Mutating a minibinder against BH1777

The target is the BH1777 protein from Bacillales.

Target sequence: MRSNPFLIVERGVPYEPGTVFTVKKESWSIGRLGKSWKPDIAFDNVFISRKHALLYVEEGQVFVKDLDSKHGTYVNDQRLAPHAPERLSHGDRLSLAKDIVVLTFSAIDMEETFDLTPFLPVNEKKSKEPYPDHVKLDPVKQTLLVSGEDYHFSEKEYKCIELLVQRYGEFVSKETLLPYVWPERKRTDGEGVDVSAEEVNSLLYRVRKKVAQSIEIETIRGKGYILTTK

Starting minibinder sequence: NRIIRAIIRLIRRIRSDLRLLRNMIRQYIRQQRGGEKSPYASAGQDITAEDIIDLIKYIIKLIRQLIELIRRALQ

Computed backbone of the complex, before any changes:
């Protein structure tokens, strides 16, 4: 495993706050200690079910699921459906029986660099503004709201504008944009996507035309695009 | 300022990881003085020197990234 996942006890008898569990094996049972049952992580409280939750690693990612516990398993204060897997991310709060047991999940990945790209300054010639408060995406409706005006998109058009808005004022290469918009057309050799330049130009034309009143999408010839507001 | 927000977030992460490091070191030292005889003892509570070293290396990497980010903010 390239990451070192940890659980830190915030509250949970009998452990002192700050007690650390390293997640070094593929699965960890969590629950109350029984006469013939010892979970991998045991708590001393009657509101914790003997077989309360399971923490496990799948494809390098850490998941938790509730084992149909009496009082529930919660991630960031949201109750999990029984047996439904929930992926844990760094900083997530894992709790049992509401707040009887509270754990913080921490993930350290020595192979990954802290991603500074969204926070780095962009070329001022290409962008003068941060992501503006008056620009909002709605992925359910596939709409973009700009200064009170609502723009509607087809599925591919929405994926295009979504990425450009998420990267507001930043250069977005064709190599980044095309697999995002057409993930189903990725080539079997893993290099690029099977989409013609005509299809790409047609998509960009339609998107530009729809948002022309409020949004500028600058083409950097042969390389990619930058989105800003007018 | 976007770069200032990035600096603040990175500082917060470093502080959080330093607290984790402190907890791991305390736990490691307790283990060296003698194991706890308890039905609640767990292999997951066993902190190794390698676990501590790995976290230290990660924190150093974050500090290097913080220095680079500050350098960019000052140009």
């Amino acid at each position: 495993m390239r990451s070192n996942p940890f659980l830190i006890v915030e509250r949970g008898v009998p452990y002192e706050p700050g007690t650390v569990f390293t997640v070094k094996k593929e699965s960890w049972s969590i629950g109350r200690l029984g006469k013939s049952w010892k979970p991998d992580i045991a708590f001393d409280n009657v509101f914790i079910s003997r077989k309360h939750a399971l923490l496990y690693v799948e494809e390098g990612q850490v998941f938790v699921k509730d084992l149909d516990s009496k009082h529930g398993t919660y991630v960031n204060d949201q109750r999990l459906a029984p047996h439904a897997p929930e992926r844990l991310s760094h900083g997530d709060r894992l709790s049992l029986a509401k707040d009887i047991v509270v754990l913080t999940f921490s993930a350290i990945d020595m192979e990954e660099t802290f991603d500074l790209t969204p926070f780095l300054p962009v070329n001022e010639k290409k962008s003068k503004e941060p992501y503006p408060d008056h620009v909002k995406l709605d992925p359910v409706k596939q709409t973009l709201l700009v200064s009170g005006e609502d723009y509607h998109f087809s599925e591919k058009e929405y994926k295009c504008i979504e990425l450009l808005v998420q990267r507001y004022g930043e250069f977005v290469s064709k190599e980044t944009l095309l697999p995002y918009v057409w993930p189903e057309r990725k080539r079997t050799d893993g290099e690029g996507v099977d989409v013609s330049a005509e299809e790409v130009n047609s998509l960009l034309y339609r998107v530009r035309k729809k948002v022309a009143q409020s949004i500028e999408i600058e083409t950097i010839r042969g390389k990619g695009y930058i989105l800003t507001t007018k | 300022n976007r770069i200032i927000r990035a600096i603040i977030r990175l500082i917060r992460r470093i502080r959080s990881d330093l607290r984790l490091l402190r907890n791991m070191i305390r736990q490691y030292i307790r283990q060296q003085r003698g194991g706890e005889k308890s039905p609640y003892a767990s292999a997951g509570q066993d902190i190794t020197a390698e676990d501590i070293i790995d976290l230290i290396k990660y924190i150093i990497k974050l500090i290097r990234q913080l220095i680079e980010l500050i350098r960019r903010a000052l140009q």

All structures and outcomes described here come from computational prediction, and none has been measured in a binding experiment.

Trial 1 introduces Gln45Met/Leu55Val into the binder, and the pair is predicted to be beneficial. In the loop between the binder's two helices, Gln45 rests against target Phe21, whereas methionine reaches both Phe21 and Tyr15. A flexible, nonpolar side chain plausibly suits these aromatic rings better than an amide does. In the second helix, Val55 keeps leucine's contact with target Ile108 and adds Phe6. Binder Arg19 and Arg30 also gain salt bridges to target Glu10 and Glu16. Either mutation could be responsible, and both pass into the current lead.

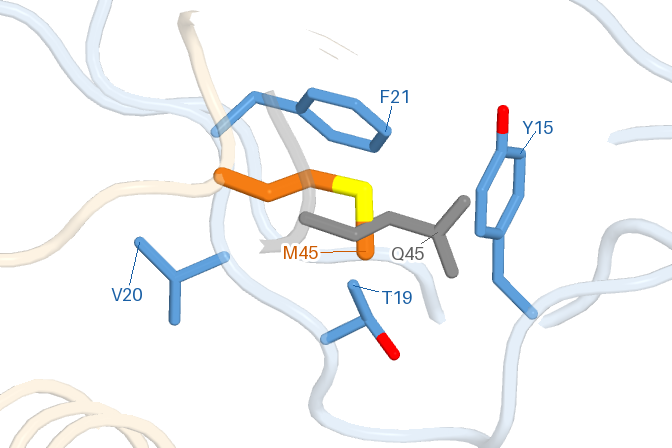
Gln45Met, with the old side chain in gray, the new one in orange, and target Tyr15, Thr19, Val20 and Phe21 in blue. In every panel, a dashed line is a polar contact in that particular model; the description keeps to bonds found in a majority of the models.

Trial 2, Asp51Leu/Gln65Val in the second helix, is predicted to be neutral. Position 51 trades a salt bridge with target Lys24 for packing against Phe6 and Thr22. Valine at 65 still touches target Phe114 but cannot make glutamine's hydrogen bond to its backbone. New packing may roughly repay the lost polar interactions, and the current lead stays as it is.

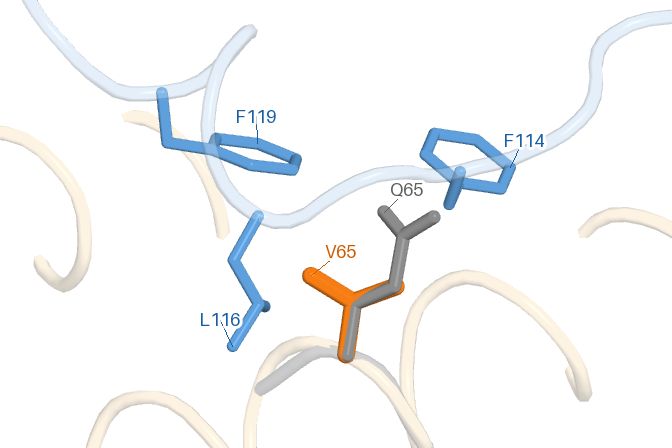
Gln65Val near target Phe114, Leu116 and Phe119, with the old binder overlaid on the new pose.

Trial 3 makes the loop mutations Tyr40Ala/Thr48Glu, which are predicted to be strongly deleterious. Binder Tyr40 nestles among target Pro14, Tyr15, Leu33, Ala42, Phe43 and Asp44, hydrogen bonding to Asp44 and, through its backbone, to Tyr15. Alanine holds none of these contacts, and neighboring binder Pro39 and Ala41 lose their backbone hydrogen bonds to target Lys38. Glu48 does gain a salt bridge with target Lys24. The likeliest reading is that the tyrosine anchors this stretch of loop, although it is not changed alone.

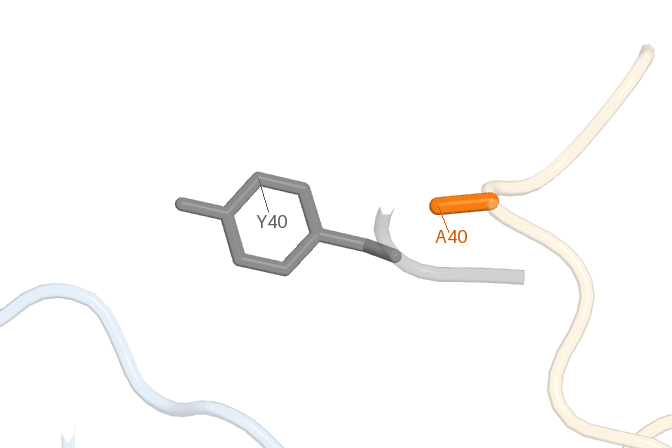
Tyr40Ala, with the old binder overlaid on the new pose.

In trial 4, Arg19Met/Ser42Arg is predicted to be deleterious. Methionine in the first helix gives up the salt bridge from Arg19 to target Glu10. In the loop, Ser42 touches target Phe21 and hydrogen bonds to the backbone of Asp40, while arginine instead puts a positive charge beside target Lys38. The loop's backbone bonds to that lysine disappear. Charge repulsion, crowding and the missing salt bridge could each contribute.

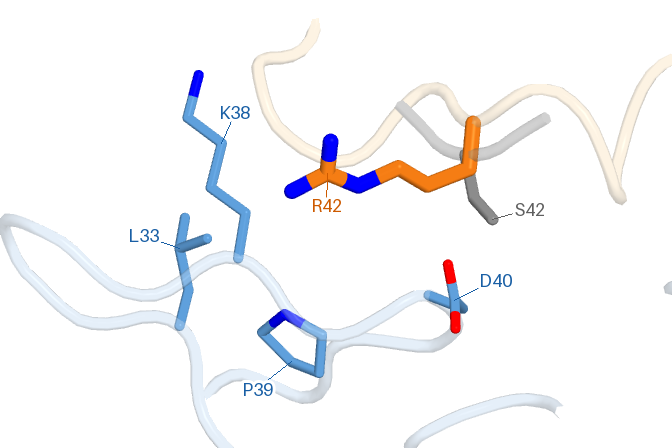
Ser42Arg near target Leu33, Lys38, Pro39 and Asp40, with the old binder overlaid on the new pose.

For trial 5, Asp51Gly/Arg72Lys, the predicted effect is neutral. Both sites lie in the second helix. Glycine drops the salt bridge to target Lys24 and makes no lasting contact of its own, while Lys72 settles against target Leu120, which arginine only grazes. Together with trial 2, this suggests that the salt bridge is dispensable, as ion pairs exposed to water often are. Neither mutation is kept.

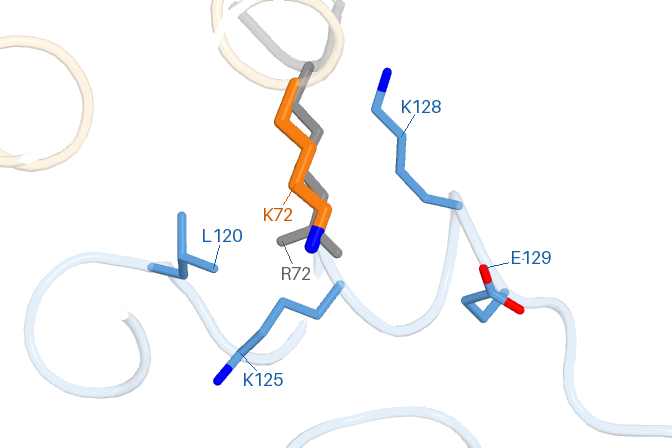
Arg72Lys with target Leu120, Lys125, Lys128 and Glu129.

Trial 6 tests Ser42Arg/Tyr58Ile and is predicted to be deleterious. This time Arg42 lies against target Asp40 and hydrogen bonds to the backbone of target Pro39, yet the binder loop again loses its bonds to target Lys38. In the second helix, Ile58 retains tyrosine's contacts with target Ile108 and Met110 but not Asp109. The recurring loop disruption suggests that arginine fits poorly at 42, though the smaller side chain at 58 may also carry a cost.

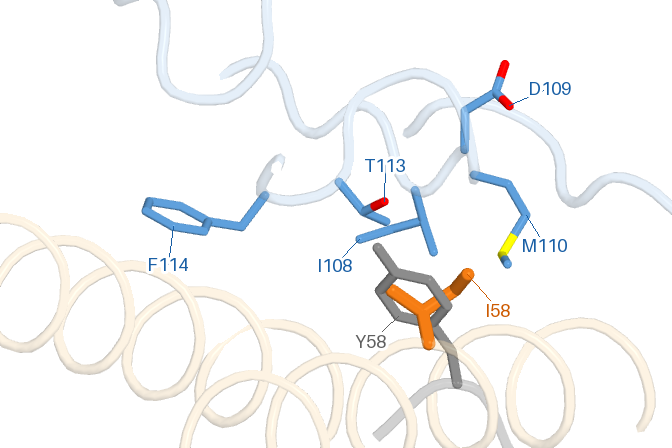
Tyr58Ile with target Ile108, Asp109, Met110, Thr113 and Phe114.

Trial 7 brings in Arg9Lys/Gly44Ala, a combination predicted to be neutral. In the loop, Ala44 preserves glycine's backbone hydrogen bonds with target Thr22 and adds packing against Phe21, Trp28 and Ile41. However, binder Ser42 loses touch with target Phe21, and Lys9 in the first helix only brushes target Phe119, where arginine makes fuller contact. Gains and losses may cancel, and the current lead is unchanged.

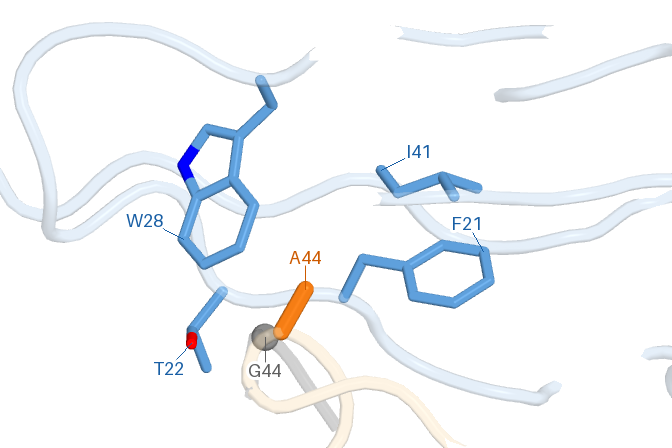
Gly44Ala with target Phe21, Thr22, Trp28 and Ile41.

The mutations of trial 8, Arg13Lys/Asp54His, are predicted to be deleterious. From the first helix, Arg13 hydrogen bonds to target His90 and the backbone of Ala107. Lysine keeps the charge and still touches His90, but makes neither bond, perhaps because it lacks arginine's reach and spread of donors. In the second helix, His54 exchanges a hydrogen bond to target Asn4 for contact with Ile108 and Met110. The two effects cannot be separated here.

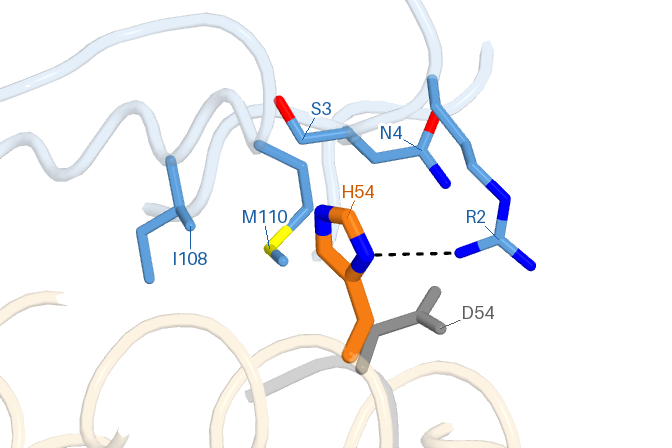
Asp54His with target Arg2, Ser3, Asn4, Ile108 and Met110.

Trial 9 tests Asn23Leu/Asp46Ile and is predicted to be beneficial. In the first helix, Asn23 contacts only target Gly18. Leucine also reaches Ile8, plausibly extending the hydrophobic patch that binder Leu20 already covers. Loop position 46 stays at the fringe, with aspartate skimming target Thr22 and Lys24 and isoleucine just Thr22. Elsewhere, binder Ser16 gains a hydrogen bond to target His90, and binder Arg26 one to the backbone of target Pro17. The contacts point toward Leu23 without isolating it, and both mutations join the current lead.

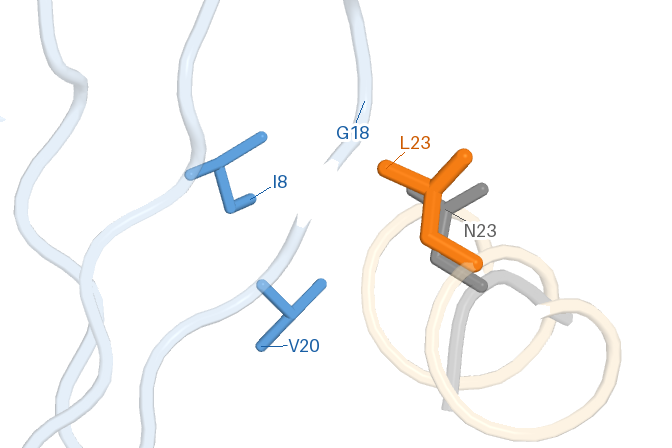
Asn23Leu with target Ile8, Gly18 and Val20.

In trial 10, Asp17Phe/Gly44Leu is predicted to be neutral. Asp17 in the first helix hardly meets target His90, whereas phenylalanine lies against His90, Ala107 and Ile108. Leu44 keeps the loop's backbone bonds to target Thr22 and adds contact with Trp28, Asp40 and Ile41. Meanwhile, binder Arg13 loses its hydrogen bonds and binder Ser42 its contact with target Phe21. The added bulk appears to replace existing interactions with others of similar worth, and it is not carried forward.

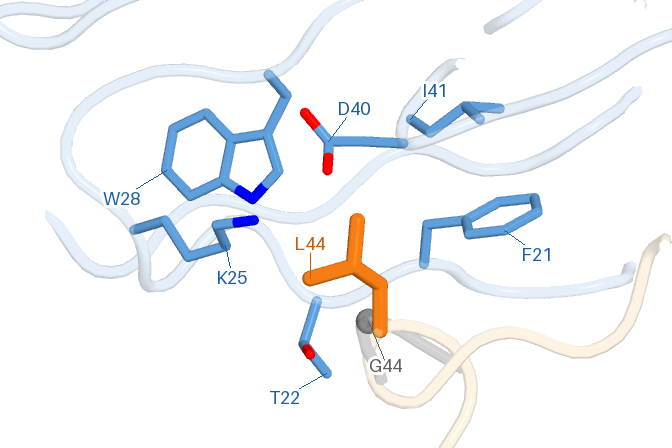
Gly44Leu with target Phe21, Thr22, Trp28, Asp40 and Ile41.

Trial 11 makes Asp51Glu/Tyr58Phe in the second helix, and the prediction is again neutral. Glu51 touches target Thr22 instead of pairing with Lys24. Phe58 loses tyrosine's hydrogen bond to target Glu112 but keeps the packing against Ile108, Asp109 and Met110, while binder Arg13 picks up a salt bridge to that glutamate. The ring at 58 therefore seems to matter more than its hydroxyl. The current lead stands.

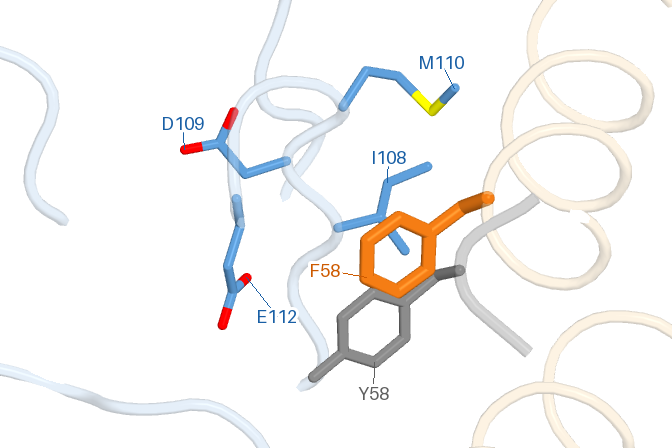
Tyr58Phe with target Ile108, Asp109, Met110 and Glu112.

Trial 12, Ala41Gln/Met45Ile in the loop, is predicted to be strongly deleterious. Gln41 keeps alanine's backbone bond to target Lys38. Ile45 holds on to target Phe21 but no longer reaches Tyr15, and nearby, binder Pro39 and Ser42 lose their contacts with target Lys38 and Phe21, respectively. Isoleucine is hydrophobic too, but it is shorter than methionine and branches close to the backbone, so shape may be the problem. A cost from Gln41 is not excluded.

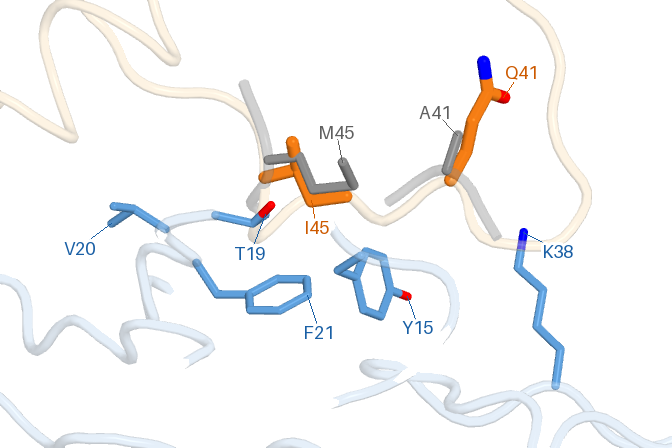
Ala41Gln/Met45Ile with target Tyr15, Thr19, Val20, Phe21 and Lys38.

Trial 13 places Leu23Gln/Arg26His in the first helix, with a predicted deleterious effect. Gln23 touches target Gly18 but loses Ile8, much like the original asparagine. The shorter His26 gives up arginine's hydrogen bond to the backbone of target Pro17 and finds no stable partner. This undoes interactions gained in trial 9 and fits a preference for a nonpolar residue at 23, though either loss could matter.

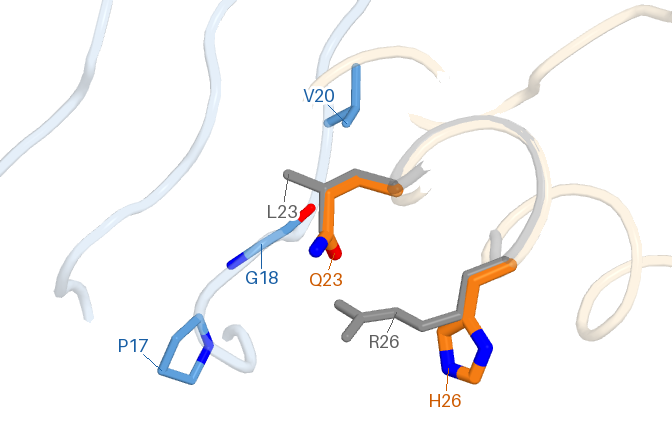
Leu23Gln/Arg26His near target Pro17, Gly18 and Val20, with the old binder overlaid on the new pose.

In trial 14, Ile3Tyr/Met45Val is predicted to be strongly deleterious. Near the start of the first helix, Ile3 contacts target Phe119, while tyrosine instead meets Pro121 and hydrogen bonds to Glu124. Val45 keeps target Phe21 and gains packing and a backbone bond with Thr22, but loses Tyr15. The binder shifts on the target, and its Arg13, Ser16 and Arg19 each lose a polar interaction. As in trial 12, a short, branched residue at 45 accompanies a large decline, although Tyr3 could also drive the shift.

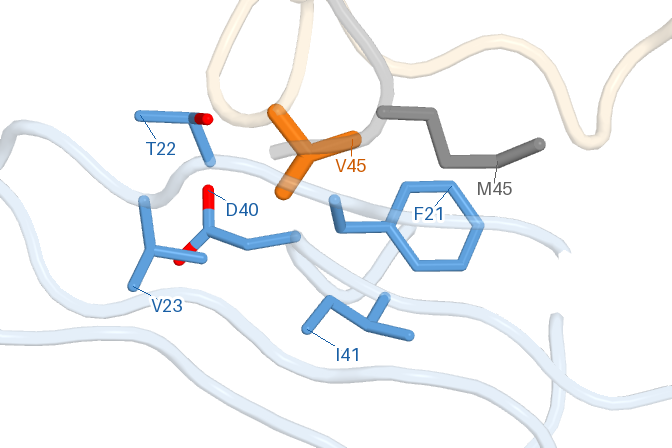
Met45Val near target Phe21, Thr22, Val23, Asp40 and Ile41, with the old binder overlaid on the new pose.

Trial 15 alters the second helix with Asp54Val/Val55Tyr, which is predicted to be deleterious. Asp54 makes only glancing contacts in the current lead, and valine there touches target Met1. Val55 now contacts just target Phe6, to which tyrosine adds Ile108. In the binder's other helix, however, Leu23 loses target Ile8 and Met24 loses target Val20. One interpretation is that the large ring crowds a surface shared by the two helices and loosens the first one's fit.

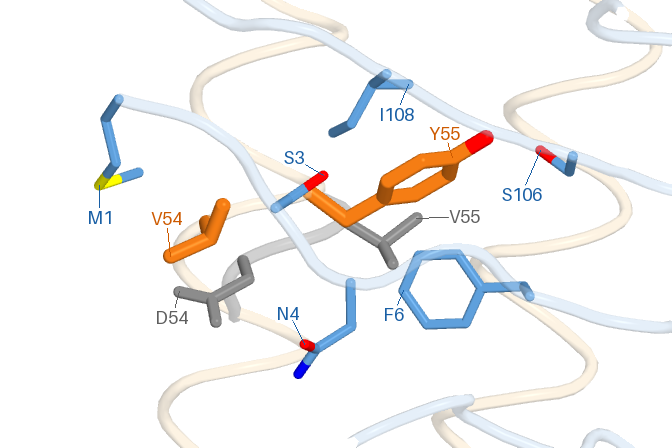
Asp54Val/Val55Tyr with target Met1, Asn4, Phe6 and Ile108.

Trial 16, Ile3Thr/Lys61Leu, is predicted to be strongly deleterious. In the current lead, Ile3 leans on target Phe119, and Lys61 in the second helix hydrogen bonds to the backbone of target Met110 and Glu112. The variant cannot be placed reliably on the target, so there are no new contacts to explain the result. Threonine is less hydrophobic than isoleucine and leucine's side chain cannot donate hydrogen bonds, but these remain only possible causes.

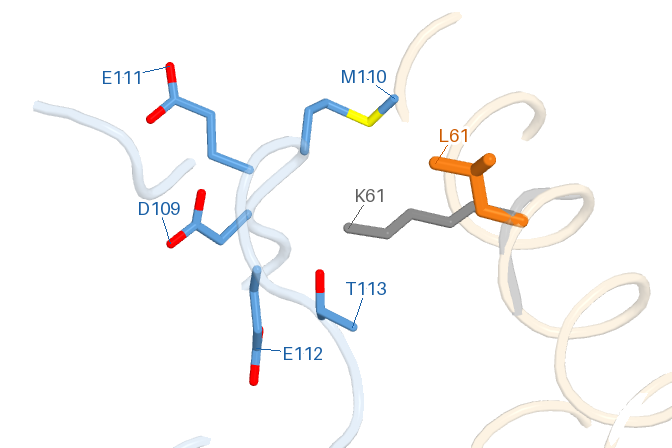
Lys61Leu near target Asp109 through Thr113, with the variant overlaid on the earlier design's pose.

The best design overall is the one from trial 9, which carries Asn23Leu/Gln45Met/Asp46Ile/Leu55Val and is predicted to be a large improvement on the start.

Final sequence: NRIIRAIIRLIRRIRSDLRLLRLMIRQYIRQQRGGEKSPYASAGMIITAEDIIDVIKYIIKLIRQLIELIRRALQ

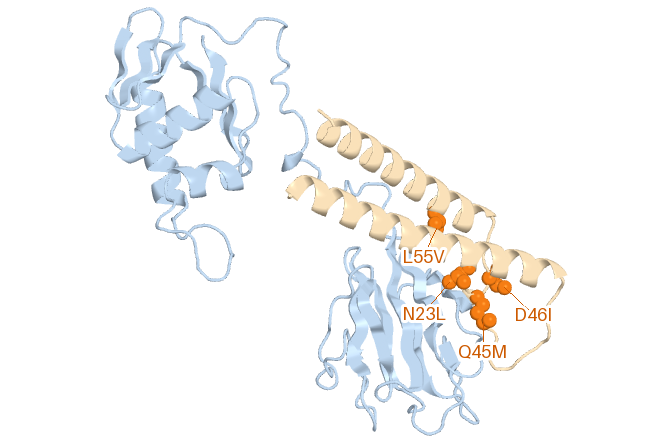
The final complex, with the target in pale blue, the binder in pale orange, and side chains that differ from the start as orange spheres.

Because the mutations come in pairs, preferences at single positions are inferences. In the binder's loop, the predictions favor tyrosine at 40 to fill the site around target Tyr15 and Asp44, a small polar residue at 42, and a long, flexible, nonpolar side chain at 45 that spans target Tyr15 and Phe21. Along the helices, they favor moderately sized hydrophobic residues at 20, 23, 24 and 55 over target Phe6, Ile8 and Val20, an aromatic ring at 58, and nonpolar contact from position 3 to target Phe119. Around this packing, the favored design retains binder Arg13, Arg19, Arg26 and Lys61 for hydrogen bonds and charge pairing.

Binder positions 44 and 51 appear to accept varied side chains with little predicted change. The predictions argue against trimming Tyr40, putting arginine at 42 near target Lys38, using isoleucine or valine at 45, making 23 polar, or fitting a bulky ring at 55. Above all, they favor added packing that leaves the neighboring interactions intact, particularly the loop's backbone hydrogen bonds.